# Antibody Fv variants against a bacterial DUF6455 protein

The target was a bacterial DUF6455 domain-containing protein, of which this sequence may represent one domain: MPLLSLYKRMMRKADLMERMIDTVDVRDALETRADHANVLRRAANRCMTCAEPDACQSWLAEHDHADEAPGYCRNHDMFERLKHDIEAERLTHA

The starting antibody Fv was: VH: QVQLQQSGPRLVRPSQTLSLTCAISGDSVNNKRNIWSWIRQSPSRGLEWLGRTTKRLFAPNDYAVSVKSRITVNPDTSRNQFTLQLNSVTPEDTALYYCARLERGGRKKEIWGQGTLVTVSS VL: QSALTQPASVSGSPGQSITISCTGTSSDVGDDDLVSWYQQHPDKAPKVLLYANFYRPSGVSSRFSGSKSGNTASLTISGLQAEDQADYHCSSDDFFGRPVFGGGTKLTVL

Structure prediction before any mutation:
């Protein structure tokens, strides 16, 4: 398998991950974390092993916004945790 | 509804700089989801992507190799537009120029400007 | 830029199906590449027919379909109509994520 094919696969999956982040509206929650670079790295690694890039592509084409990612998304639970953690942090700053 | 309105000169002399503007309505040039591009079309080369400006993490600003040494594409937040500057033009830069909000995944409909025919001649 | 090869012209009669090919290298039209198709009528900007090899945007007729096999993407137009007479362009990304376009195909409806 050529290195060019691997790069193309990585670029496609990184793009899908970024689109999902915006579609489920977690960019701000992610960017406020001190460890956001590690969170992004782990999210990208999950996308690299994802077996459903075509389903992800199709779903994103049909959703400009969604409350949560589809169930097959390997980052679904991480997105939900980001939302939960930022909401819990807001409540403790009263 | 999103619209792209182009403006700029239709005639440019060789060795001068071609400058075009794409005004955006219904969207923001700083929208992190979007990729703002310039494309040109000529009978000899067909459609030719020239460059982009974007806030996306995994689609960095970039230019076509054929024009990379002469081109600049910049956003203008205060006027909600983006621009093309192509330096040192020759008659081979004569083309119909388009601005566009390009899409890869079909999440949003691509939007193209109306086109500006630019002639480079003495 | 990488060359994407399209036939210069194709023709068909109303009601027939036609197919337009777009051939590149494995770095332009391979398993991991996303091919887009555009329709362009005279004096108009290109209009997207298909994204991501075979995805149709809202408002595009189901008569347009796409496929990809090996290093060739294909656009199929079924039930050919007079208004389908136009230029058709394929597009993909090169290795560095820069869009490249095919030379275009003129479709004539006889």

The site was largely helical, running from target Leu4 to Glu31 and including Leu40 and the stretch from Gln57 to Asp64. Binder residues are marked VH or VL, and numbering is sequential along each chain. All structures and binding outcomes were computed, and none came from measurement.

## Trial 1: VH Phe58Tyr and VH Arg107Phe

This variant was expected to be a far weaker binder than the start, which remained the working design. VH Phe58 in CDR-H2 had rested against target Ala14, Met17 and Glu18, whereas VH Arg107 in CDR-H3 only grazed the surface. The variant could not be placed reliably. The added hydroxyl may have fitted poorly, but neither mutation was tested alone.

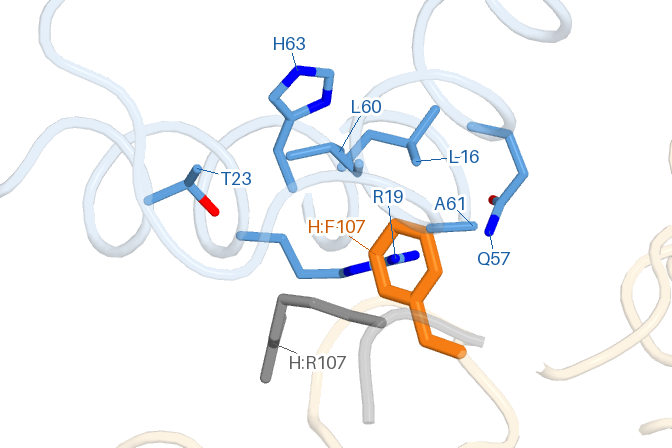
VH Arg107Phe laid onto the earlier pose near target Arg19, Leu60 and Ala61, with the old side chain gray, the new one orange and target residues blue. Dashes in these pictures mark polar contacts in a single prediction; only those that persist from model to model count as bonds in the text.

## Trial 2: VH Phe58Pro and VL Tyr55Thr

The pair was far inferior by the score and was dropped. The backbone of VH Phe58 had hydrogen-bonded to target Glu18, and VL Tyr55 in CDR-L2 had contacted target Ala61. No dependable complex emerged. Proline lacks both an aromatic ring and a backbone NH, so it plausibly disrupted packing and hydrogen bonding together.

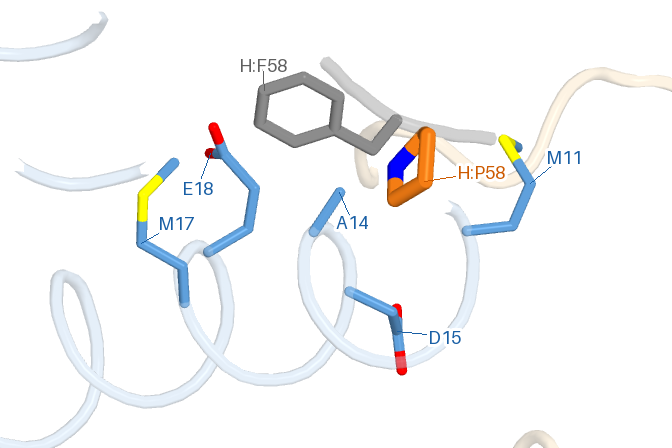
VH Phe58Pro beside target Ala14, Met17 and Glu18.

## Trial 3: VH Arg56Tyr and VH Gly105Ala

A weaker binder was predicted, and the working design stood. VH Arg56 in CDR-H2 had formed salt bridges with target Asp15 and Glu18; neutral tyrosine kept only the Glu18 packing. In CDR-H3, VH Ala105 touched target Glu18 but lacked glycine's backbone hydrogen bonds to target Arg19 and Gln57. Either loss of polar contacts could have contributed.

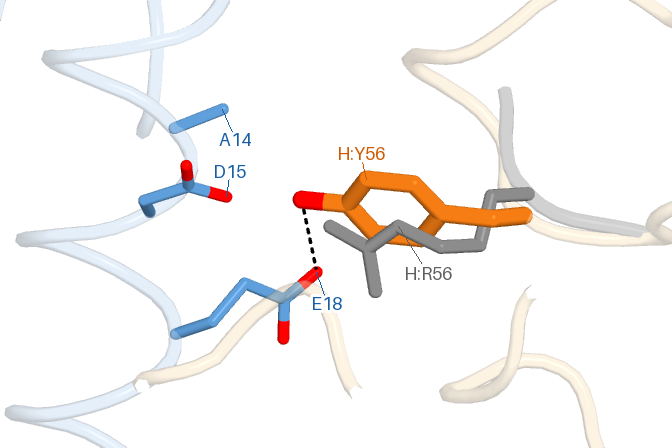
VH Arg56Tyr near target Asp15 and Glu18, with the old binder laid onto the new pose.

## Trial 4: VH Arg33His and VL Tyr55Leu

These mutations were inferior by the score and were not kept. VH Arg33 in CDR-H1 had lain against target Asp22 and hydrogen-bonded to the backbone of target Asp64, while VL Tyr55 met target Ala61. The shorter replacements may not have reached these partners, although the new pose was too uncertain to tell.

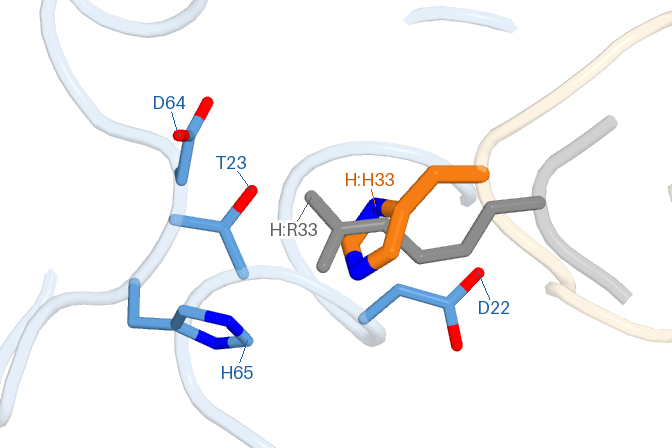
VH Arg33His with target Asp22, Thr23 and Asp64.

## Trial 5: VH Arg107Val and VL Asp33Ser

The score was essentially unchanged, and the working design was retained. VH Val107 packed against target Ala61, which arginine had only brushed. In CDR-L1, VL Ser33 replaced a salt bridge to target Lys8 with a hydrogen bond. The changes may have been minor or may have offset each other.

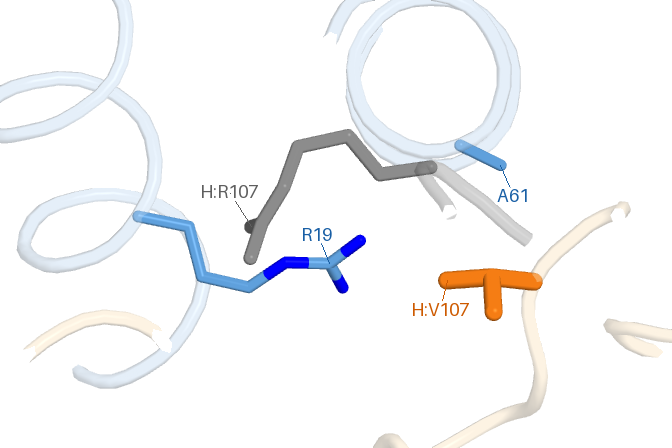
VH Arg107Val near target Arg19 and Ala61, with the old binder laid onto the new pose.

## Trial 6: VH Phe58Leu and VL Leu34Asn

This combination was expected to bind far more weakly and was discarded. VL Leu34 in CDR-L1 had made only glancing contact with target Arg12 and Gln57. No reliable pose was obtained, but removing the VH Phe58 ring from the target helix seemed the likelier cause.

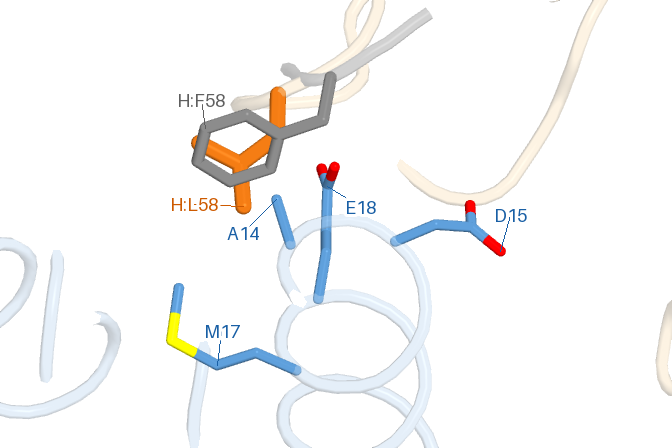
VH Phe58Leu beside target Ala14, Asp15, Met17 and Glu18.

## Trial 7: VH Arg56His and VH Leu57Ser

By the score, this variant was far inferior, leaving the start in place. VH Arg56 and VH Leu57 had both engaged target Glu18. Mostly neutral histidine would be a poor salt-bridge partner and serine would offer little packing surface, though the new contacts could not be modelled with confidence.

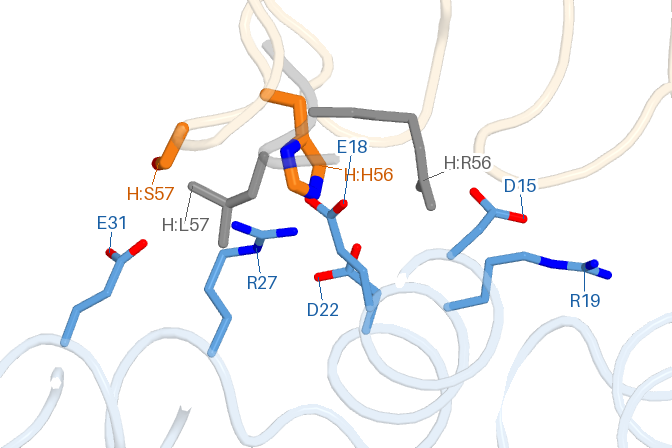
VH Arg56His and VH Leu57Ser laid onto the earlier pose near target Asp15, Glu18 and Asp22.

## Trial 8: VL Tyr55Gln and VL Phe95Tyr

The variant was expected to be a stronger binder and became the working design. VL Gln55 exchanged packing against target Ala61 for a hydrogen bond to target Ser58. In CDR-L3, VL Phe95 had contacted target Leu4 and Tyr7; tyrosine met Leu4, Ser5 and Lys8, a partly polar patch that may suit its hydroxyl. The gain came despite loss of the salt bridge between VH Arg56 and target Glu18, and could not be assigned to either mutation.

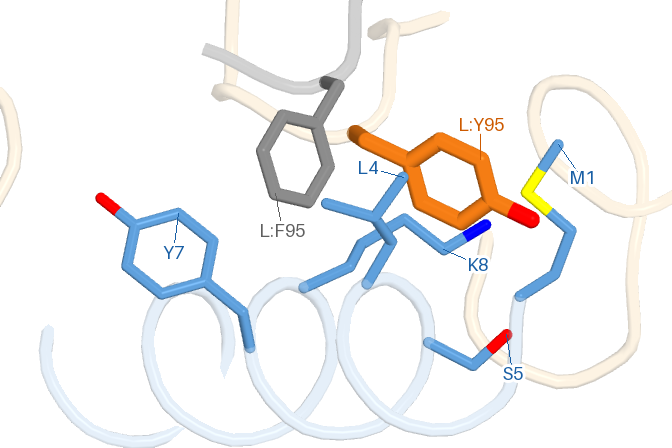
VL Phe95Tyr among target Leu4, Ser5, Tyr7 and Lys8.

## Trial 9: VH Leu57Gly and VH Ala59Tyr

This pair was far inferior to the new working design by the score. VH Leu57 had packed against target Glu18, and VH Ala59 had scarcely reached target Asp15. Glycine may have loosened CDR-H2, or tyrosine crowded it; no trustworthy pose was available to distinguish these explanations.

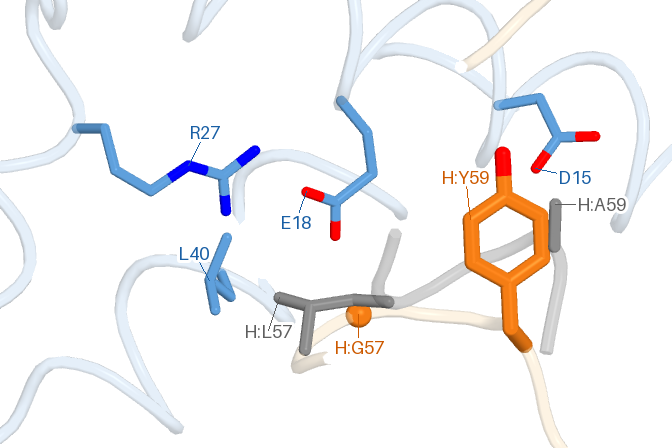
VH Leu57Gly and VH Ala59Tyr with target Asp15, Glu18, Arg27 and Leu40.

## Trial 10: VH Phe58Ile and VL Leu34Tyr

Much weaker binding was predicted, and neither mutation was kept. In the working design, VH Phe58 lay against target Met11, Ala14, Asp15, Met17 and Glu18, and VL Leu34 against target Arg12 and Gln57. The variant's placement was uncertain, but branched isoleucine may have been a poor substitute for a flat ring.

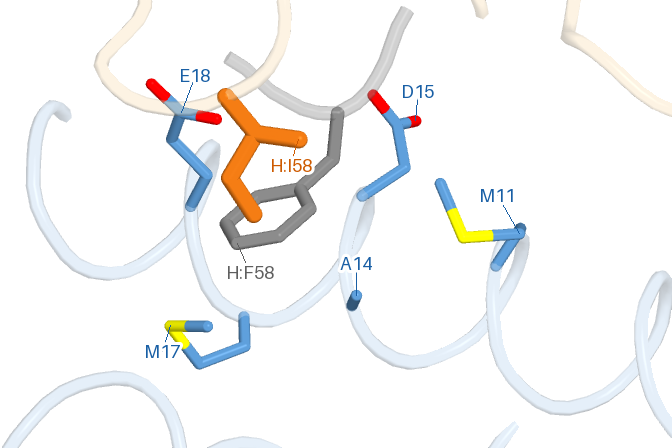
VH Phe58Ile near target Met11, Ala14, Met17 and Glu18.

## Trial 11: VH Phe58Leu and VH Gly106Ala

The result was far inferior by the score and was set aside. VH Gly106 in CDR-H3 had only skimmed target Gln57, and again no credible complex formed in the model. Leucine at VH 58 had now fared badly alongside different mutations, suggesting that hydrophobicity alone was insufficient there.

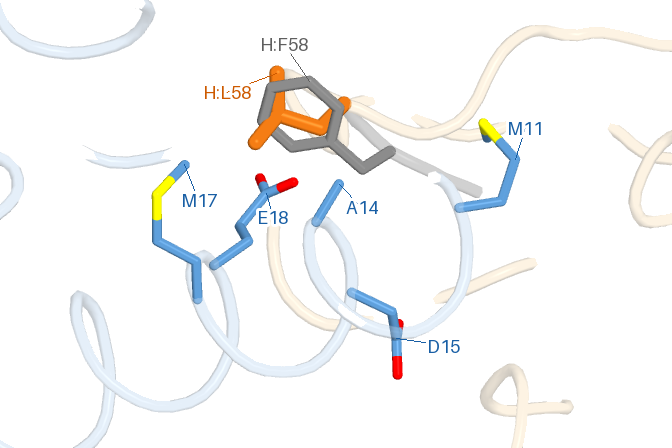
VH Phe58Leu with target Met11, Ala14, Met17 and Glu18.

## Trial 12: VH Lys55Arg and VL Leu34Tyr

Predicted binding was comparable, so the working design stayed. VH Lys55 in CDR-H2 had brushed target Glu18, and arginine found no steady partner. VL Tyr34 preserved leucine's packing and added hydrogen bonds to target Arg12 and Asp54, without evident benefit. Its tolerance here pointed to VH Phe58Ile as the main liability in trial 10.

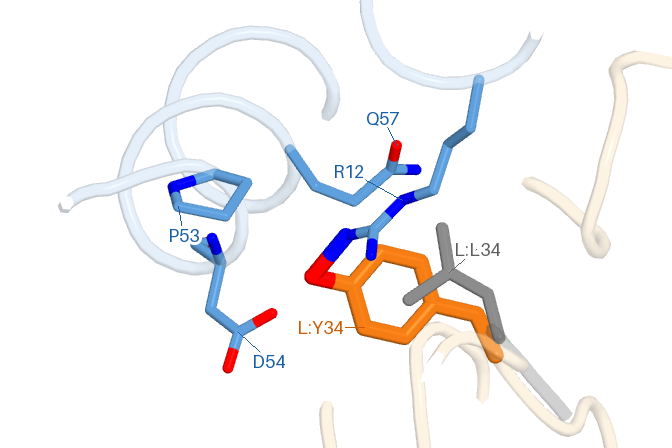
VL Leu34Tyr beside target Arg12, Asp54 and Gln57.

## Trial 13: VH Leu57Trp and VH Arg107Asn

This variant was superior by the score, and both mutations were carried forward. VH Trp57 kept the contacts with target Glu18 and extended to Arg27, Leu30, Glu31 and Leu40. VH Asn107 had no stable contact, giving up arginine's salt bridge to target Asp64 but also its proximity to positively charged target Arg19. VH Arg56 regained its salt bridge to target Glu18. Broader packing and reduced repulsion could both have helped.

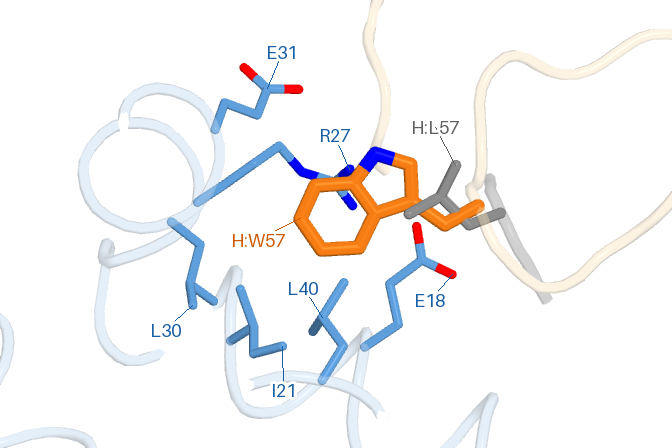
VH Leu57Trp among target Glu18, Arg27, Leu30, Glu31 and Leu40.

## Trial 14: VL Asp32Gly and VL Gln55Tyr

A stronger binder was expected, and this became the working design. VL Gly32 in CDR-L1 lost aspartate's salt bridge to target Arg9. The restored VL Tyr55 traded the hydrogen bond to target Ser58 for packing against Ala61 and Glu62 and a hydrogen bond to Glu62. Salt bridges also appeared from VH Arg33 to target Asp64 and from VH Arg56 to target Asp22, so a wider adjustment of the interface may have contributed.

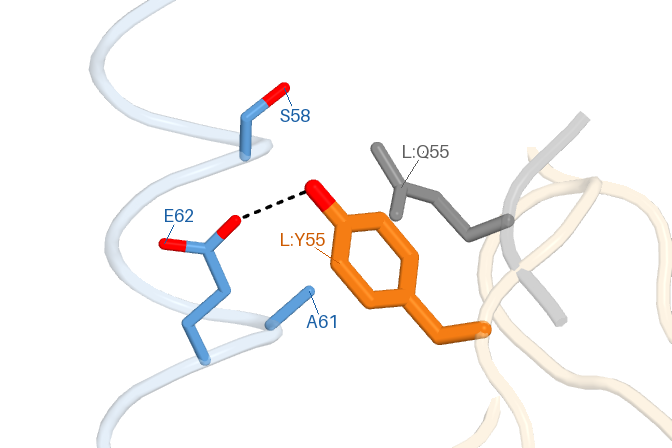
VL Gln55Tyr with target Ser58, Ala61 and Glu62.

## Trial 15: VH Trp57Tyr and VL Phe96His

The pair was inferior by the score and was not adopted. VH Tyr57 hydrogen-bonded to target Glu31 but lost tryptophan's packing against Ile21, Arg27 and Leu30. In CDR-L3, VL His96 did not maintain phenylalanine's contacts with target Leu4 and Tyr7. Reduced nonpolar coverage probably mattered, as might the loss of VH Arg56 salt bridges to target Glu18 and Asp22.

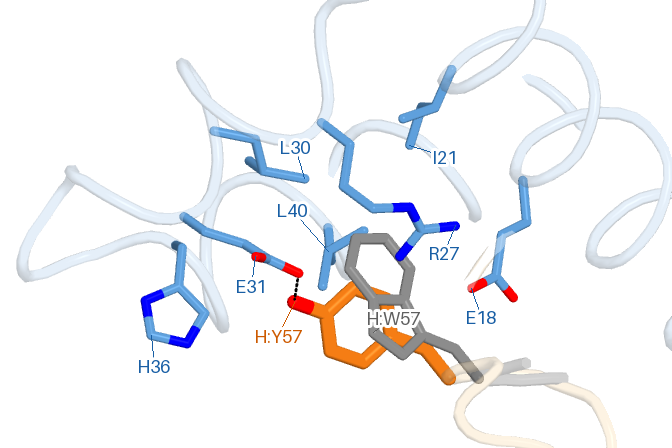
VH Trp57Tyr near target Ile21, Leu30, Glu31 and Leu40.

## The final design and the target's preferences

The best design was that of trial 14, expected to be a far stronger binder than the start, with a confidently predicted interface. It carried VH Leu57Trp, VH Arg107Asn, VL Asp32Gly and VL Phe95Tyr.

Final sequence: VH: QVQLQQSGPRLVRPSQTLSLTCAISGDSVNNKRNIWSWIRQSPSRGLEWLGRTTKRWFAPNDYAVSVKSRITVNPDTSRNQFTLQLNSVTPEDTALYYCARLERGGNKKEIWGQGTLVTVSS VL: QSALTQPASVSGSPGQSITISCTGTSSDVGDGDLVSWYQQHPDKAPKVLLYANFYRPSGVSSRFSGSKSGNTASLTISGLQAEDQADYHCSSDDYFGRPVFGGGTKLTVL

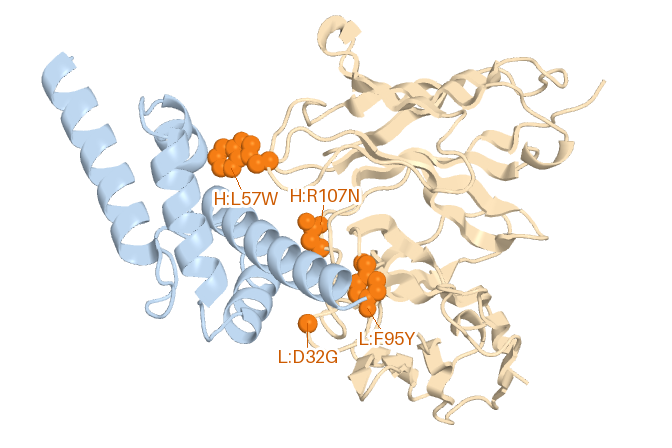
The final complex, with the target pale blue, the binder pale orange and side chains differing from the start as orange spheres.

The predictions favored an interface centered on CDR-H2 around target Glu18: phenylalanine at VH 58 against target Ala14 and Met17, and tryptophan at VH 57 reaching target Ile21, Leu30 and Leu40. Positive side chains at VH 32, 33 and 56 paired with the target's acidic residues.

On VL, the favored design placed aromatic rings at positions 95 and 96 around target Leu4, and tyrosines at 51 and 55 against target Ala61, although glutamine at VL 55 also appeared in improved designs. Target Lys8 accepted either aspartate or serine at VL 33, and VH 107 and VL 34 also allowed some variation.

The predictions disfavored every tested replacement of VH Phe58, smaller side chains at VH 57, and loss of arginine at VH 33 or 56. Because mutations were always paired, these preferences remained inferences, with the most consistent support for keeping VH Phe58.